# A nanobody against the SRCR domain of human M160

The binder covers a patch on an SRCR domain of human scavenger receptor cysteine-rich type 1 protein M160, where a helix, a strand and the neighbouring loops meet. This surface mixes acidic side chains, nonpolar ones and backbone groups available for hydrogen bonding. All structures and binding effects described here are computed rather than measured, and they may be mistaken.

Target sequence: IRVRGGDTECSGRVEIWHAGSWGTVCDDSWDLAEAEVVCQQLGCGSALAALRDASFGQGTGTIWLDDMRCKGNESFLWDCHAKPWGQSDCGHKEDAGVRCS

Starting nanobody sequence: QLQLVETGGGLVKPGGSLRLSCVVSGFDFNRYWLAWVRQAPGKELEWVSSINVNLGRTYYEDSVKGRFTISTDNAKNTLYLQMSSLKPEDTAVYYCARALSLRTDYDYWGQGTQVTVSS

Backbone model:
């Protein structure tokens, strides 16, 4: 997992390495609980914002995760409830982002 | 259905106090920032204060620091703004709002409650 396009190493569009390529996450149901899991997984402290609508710019490749629903304490983003890998009706104008502490 | 309902506004003399309440339904406090935002007559919306319950953090606009206190009662699904040492410039409609960030990205608003500070 990584973040791209932000002003710090702890802010940006969320990108996931899966099946040999980097991809993005759709912002459907994206709130602070999902952002918290990302920030903790990155070692970036707590989530300060959950960004929608490609606020940090559009990514490329596959949209790997969609309809995320985290409790907020999962070790990895892909441990949350979501659609199967790569199943998404979203476009990259809906890429999710985070801003961490 | 999401609802935010403000109460507790009214007329108060300078130096007085009021407590605003915002009863919330339809979402989990821990997944969002909660904010108070105000609009004085003829002016733009002004952020007043925000709280993140999960982080245990509160933030205030400079002109209200030391006079206003934001808090929550999770058992009652209620956000509060305790206002003290009120000044005529605090006269405004006060809104509670849900947000995805500290002081921006508001996605749901209450109807507002009028606070008037006048002698």

Residues are numbered sequentially along each chain, not by an antibody scheme. In the starting design, binder Arg31 forms salt bridges with target Asp31 and Glu34, and binder Tyr32 rests against the same aspartate. Binder Trp33 and Leu100 hydrogen-bond to the backbone of the target strand, at Leu48 and Ala50 respectively. Each variant is made from and compared with the reference, the best design up to that point.

## The target strand and the start of the helix

The first mutation, p.Ser101Trp, replaces a CDR3 serine that only grazes target Leu48 and Ala49. The variant is a far poorer predicted binder. It has no reliable pose, so its contacts cannot be read, but the indole may be too large for the space beside the strand.

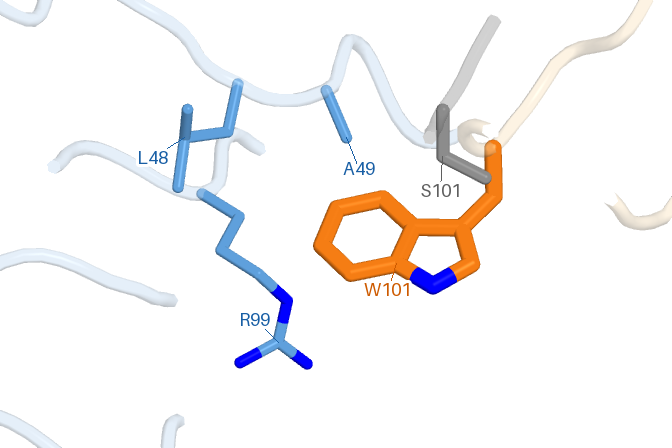
The p.Ser101Trp mutation, with the old side chain in gray, the new one in orange and target Leu48, Ala49 and Arg99 in blue. Throughout, dashed lines are the polar contacts of just the one model drawn; only those that persist from model to model count as bonds in the text.

In CDR1, p.Tyr32Leu exchanges the ring that lies against target Asp31 for a branched aliphatic group. The modelled interaction gets much weaker, and the binder cannot be placed with confidence. The tyrosine may help to shape CDR1 as well as touching the target.

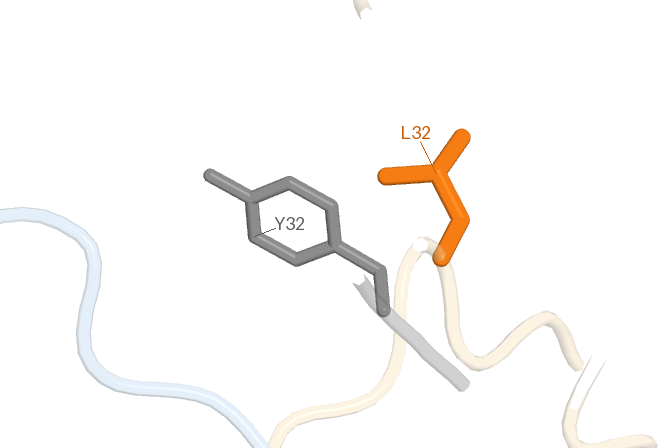
The p.Tyr32Leu mutation, with the old binder laid onto the new pose and no target residue near enough to draw.

Next door, p.Trp33Tyr changes the binder residue that hydrogen-bonds to the backbone of target Leu48. Predicted binding is about the same, and the mutation is not kept. Tyrosine preserves the bond and lies against target Leu32 and Leu48, while binder Arg31 loses its contact with target Ala33. The site appears to tolerate a smaller aromatic ring.

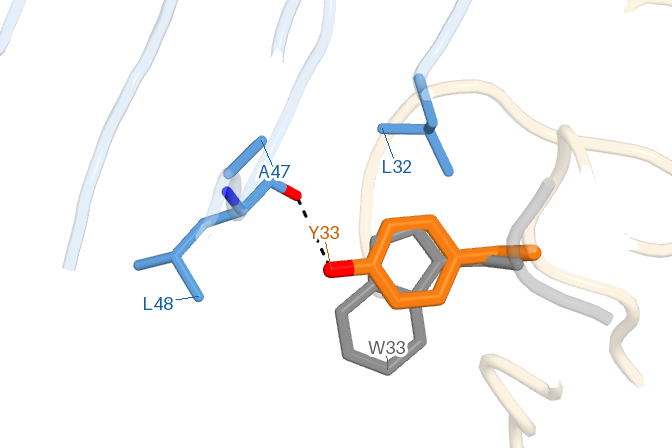
The p.Trp33Tyr mutation beside target Leu32, Ala47 and Leu48.

## The CDR2 edge

Binder Asn52 lightly touches target Leu32, and p.Asn52Leu gives it a nonpolar side chain of similar size. This variant underperforms by a wide margin in silico. No dependable pose emerges, so contacts cannot explain the loss. In this version of CDR2, the amide may help to hold the loop's shape.

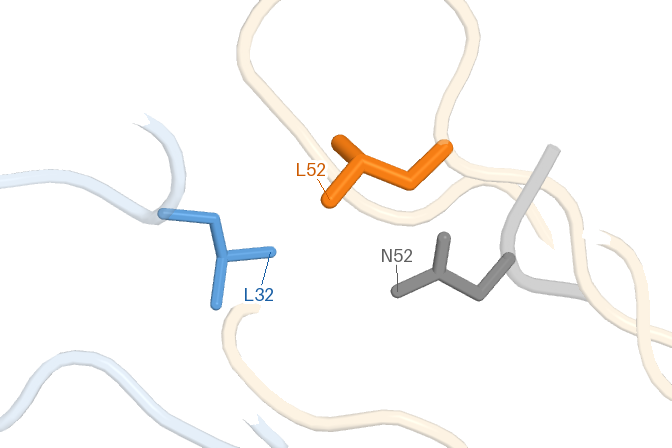
The p.Asn52Leu mutation beside target Leu32.

The mutation p.Leu55Thr shortens a side chain that skims target Ser46, Ala47 and Leu48. It is predicted to impair binding severely, and the starting design remains the reference. The new pose is uncertain. Leucine's faint contacts hardly account for so large an effect, although a polar, beta-branched residue might disturb the loop.

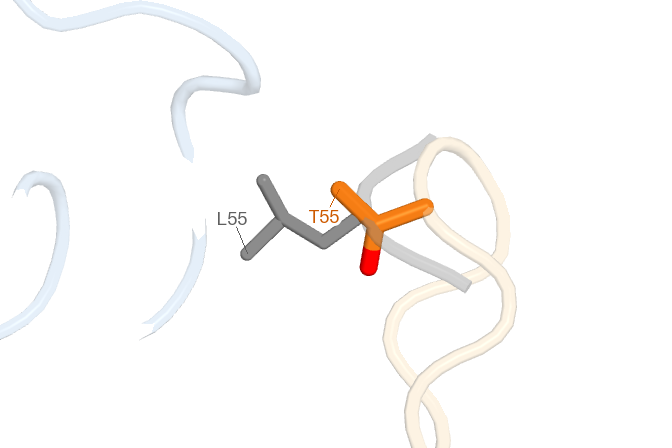
The p.Leu55Thr mutation, with the old binder superposed on the new pose and no target residue within drawing distance.

## Around target Asp31

In CDR3, p.Leu100Met replaces a leucine that sits against target Asp31, Ala50 and Arg52 and shares a backbone hydrogen bond with that alanine. The variant performs much like the reference in silico and is not carried forward.

Methionine keeps the backbone bond and contacts target Asp31 and Leu32. Binder Trp33 gains packing against target Leu48, while target Glu36 gains a contact with binder Leu55 and a salt bridge with binder Arg57. Binder Arg31, however, loses its packing against target Asp31 and Ala33 and its backbone bond to target Leu32. These gains and losses plausibly cancel.

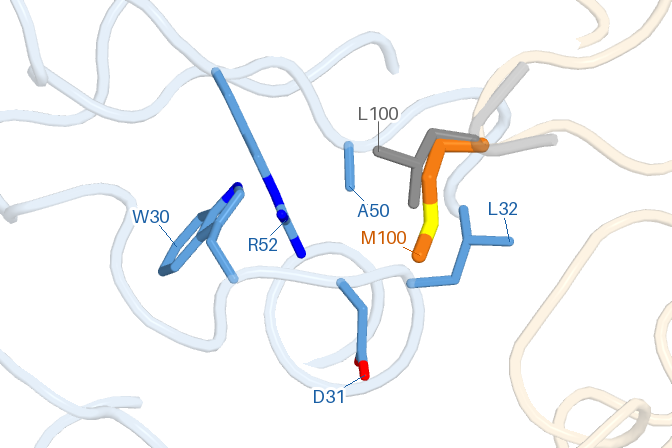
The p.Leu100Met mutation among target Trp30, Asp31, Leu32, Ala50 and Arg52.

With p.Arg31Trp, an indole replaces the CDR1 arginine that pairs with target Asp31 and Glu34. That arginine also touches target Ala33, hydrogen-bonds to the backbones of target Leu32 and Cys70, and lies near the like charge of target Arg69. The result is a much poorer predicted binder with no trustworthy pose. Losing the salt bridges probably costs far more than any relief of repulsion returns.

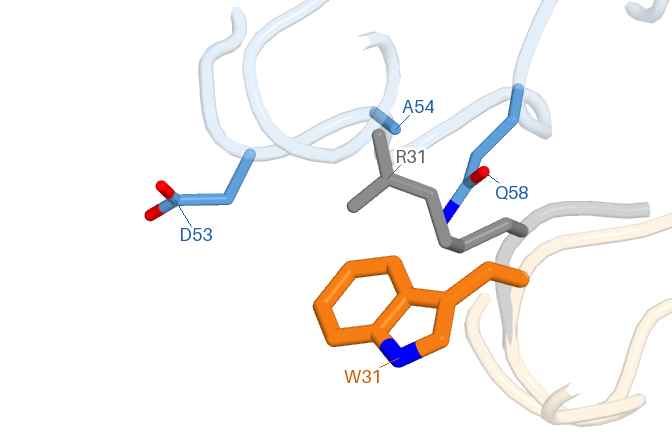
The p.Arg31Trp mutation, with the old binder laid onto the new pose and target Asp53, Ala54 and Gln58 drawn.

## The helix face and the adjoining strand

One variant combines p.Asn54Phe in CDR2 with p.Ser101Ala in CDR3. The asparagine has no consistent target contact, and the serine brushes target Leu48 and Ala49. Together the mutations are predicted to improve binding, and both enter the new reference.

Binder Phe54 lies against target Ala33 and Glu36 on the helix and Lys71 and Gly72 in a loop, whereas binder Ala101 only grazes target Leu48, Ala49 and Arg99. Binder Leu55 now contacts target Glu36, binder Arg57 hydrogen-bonds to target Ser46, and binder Leu102 makes a backbone bond with target Leu48. Binder Arg31 loses its links to target Leu32 and Ala33, and binder Tyr32 leaves target Asp31. The ring may help by covering more surface, but this variant alone cannot separate the two mutations.

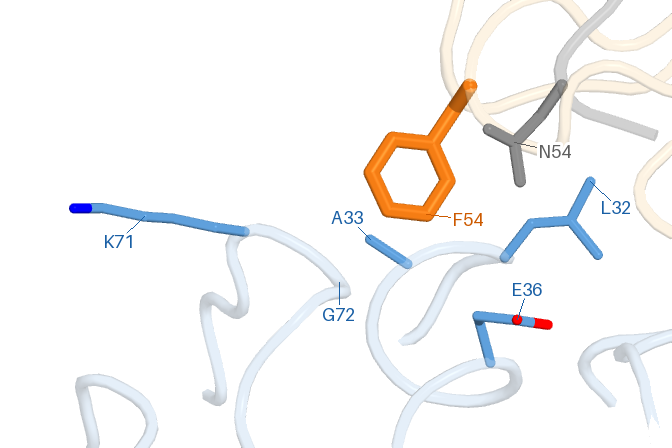
The p.Asn54Phe mutation with target Leu32, Ala33, Glu36, Lys71 and Gly72.

The reversion p.Ala101Ser restores a hydroxyl where alanine just reaches target Leu48, Ala49 and Arg99. The modelled interaction is essentially unchanged, so the reference keeps alanine. Serine makes the same faint contacts. Because this variant differs from the start only by p.Asn54Phe, it points to the phenylalanine as the source of the preceding gain.

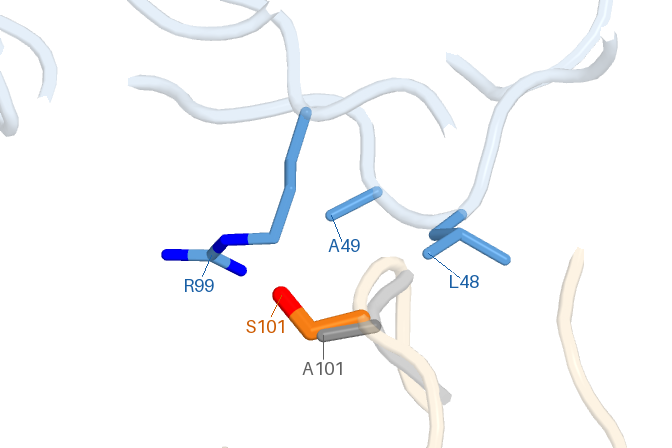
The p.Ala101Ser mutation beside target Leu48, Ala49 and Arg99.

The mutation p.Asn52Leu is now made in the reference carrying Phe54 and Ala101, where the asparagine still only brushes target Leu32. The variant outperforms the reference in silico and takes its place. Binder Leu52 and Phe54 both settle against target Leu32, and the ring gives up target Lys71 and Gly72.

The same mutation is strongly unfavourable in the starting design, so its effect depends on the surrounding sequence. A likely reading is that leucine helps once the nearby phenylalanine can join it in a nonpolar cluster.

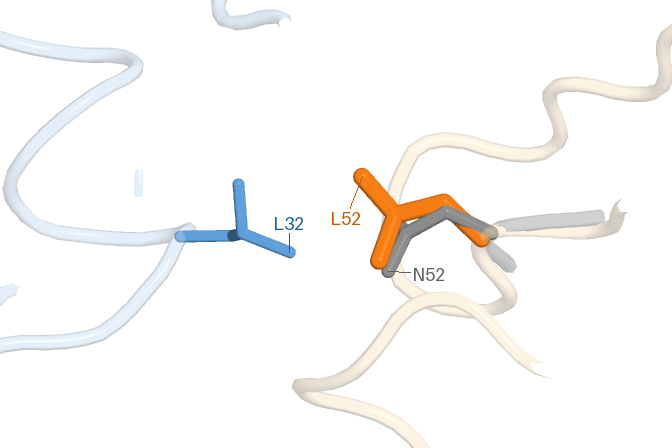
The p.Asn52Leu mutation with target Leu32.

Back in CDR1, p.Trp33Phe replaces an indole that by now contacts target Leu32 as well as bonding to the backbone of target Leu48. The modelled interaction gets stronger, and this variant becomes the reference. Phenylalanine cannot make the side-chain hydrogen bond, but it fits against both target leucines. Nonpolar fit seems to matter more here than the bond. Tyrosine reaches the same leucines without a gain, though in the starting background, so its hydroxyl is not necessarily the cause of the difference.

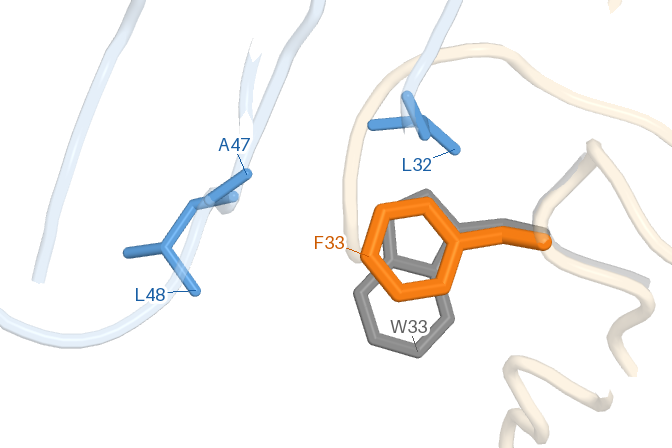
The p.Trp33Phe mutation beside target Leu32, Ala47 and Leu48.

The mutation p.Phe54Ile puts a branched side chain in place of the ring resting on target Leu32 and Ala33. Predicted binding holds about level, and phenylalanine stays. Isoleucine makes only glancing contact with target Ala33 and Lys71, and binder Phe33 loses its packing against target Leu48. The thinner contacts do not explain the even result, but hydrophobic character may matter more at this position than aromaticity.

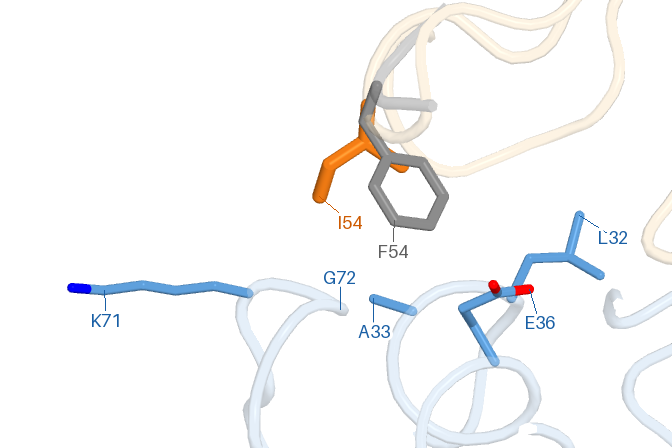
The p.Phe54Ile mutation with target Leu32, Ala33, Glu36, Lys71 and Gly72.

## CDR3 along the strand

Binder Leu100 now lies against target Asp31, Leu32 and Arg52 and retains its backbone bond to target Ala50; p.Leu100Asp puts a carboxylate there. The variant is a far poorer predicted binder and is set aside.

Aspartate keeps the backbone bond but packs only against target Ala50. Binder Leu102 gains contact with target Leu48, and binder Arg31 moves away from target Arg69. The likely costs are lost nonpolar packing and a negative charge near target Asp31, which fits the tolerance for methionine.

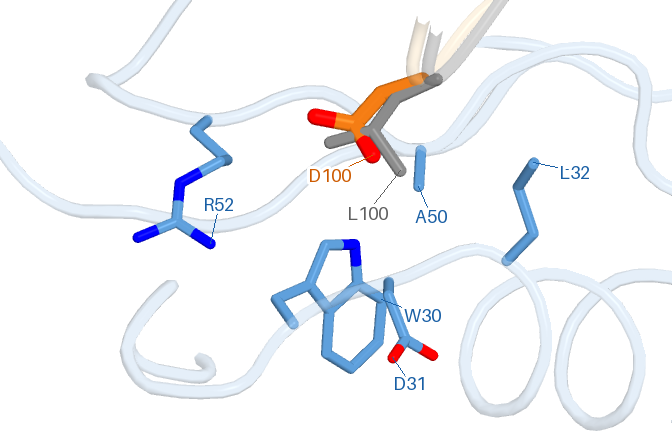
The p.Leu100Asp mutation among target Trp30, Asp31, Leu32, Ala50 and Arg52.

In the current reference, p.Ala101Ser alters an alanine that sits against target Ala49. The variant is neither a clearly better nor a clearly poorer predicted binder, and alanine is retained. Serine just grazes target Leu48, Ala49 and Arg99, suggesting that alanine's closer contact contributes little.

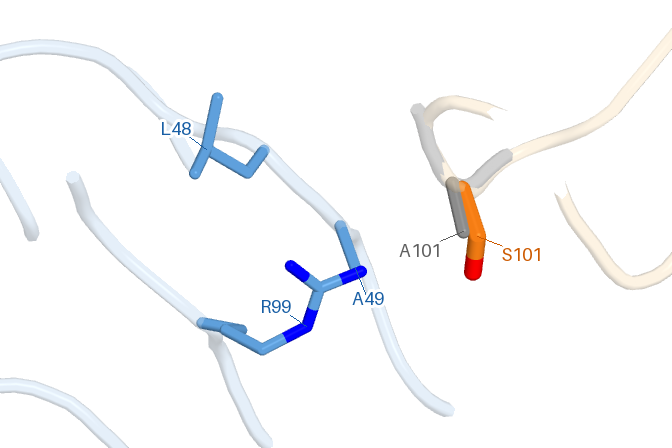
The p.Ala101Ser mutation with target Leu48, Ala49 and Arg99.

## The whole interface

The best design carries p.Trp33Phe, p.Asn52Leu, p.Asn54Phe and p.Ser101Ala. It far outperforms the starting nanobody in silico, although its interface is predicted with only moderate confidence.

Final sequence: QLQLVETGGGLVKPGGSLRLSCVVSGFDFNRYFLAWVRQAPGKELEWVSSILVFLGRTYYEDSVKGRFTISTDNAKNTLYLQMSSLKPEDTAVYYCARALALRTDYDYWGQGTQVTVSS

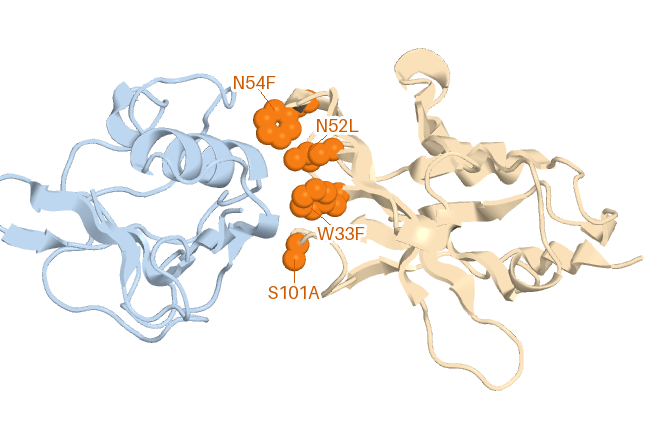
The final complex, with the target in pale blue, the binder in pale orange and the side chains that differ from the start as orange spheres.

The predictions favor a binder that surrounds target Leu32 with nonpolar side chains while pairing with the acids beside it. On the binder, that means phenylalanine at 33, phenylalanine or isoleucine at 54, and leucine at 100, where methionine is comparable in the starting background. Leucine at 52 is favored only in the background containing Phe54 and Ala101. Binder Arg31 supplies the salt bridges to target Asp31 and Glu34, and the backbones of binder residues 100 and 102 bond to the target strand.

The predictions also favor keeping binder Tyr32 and Leu55, each tested against just one replacement, and a small residue, alanine or serine, at 101. They disfavor tryptophan at binder positions 31 and 101, leucine at 32, threonine at 55, aspartate at 100, and leucine at 52 in the otherwise unchanged starting design.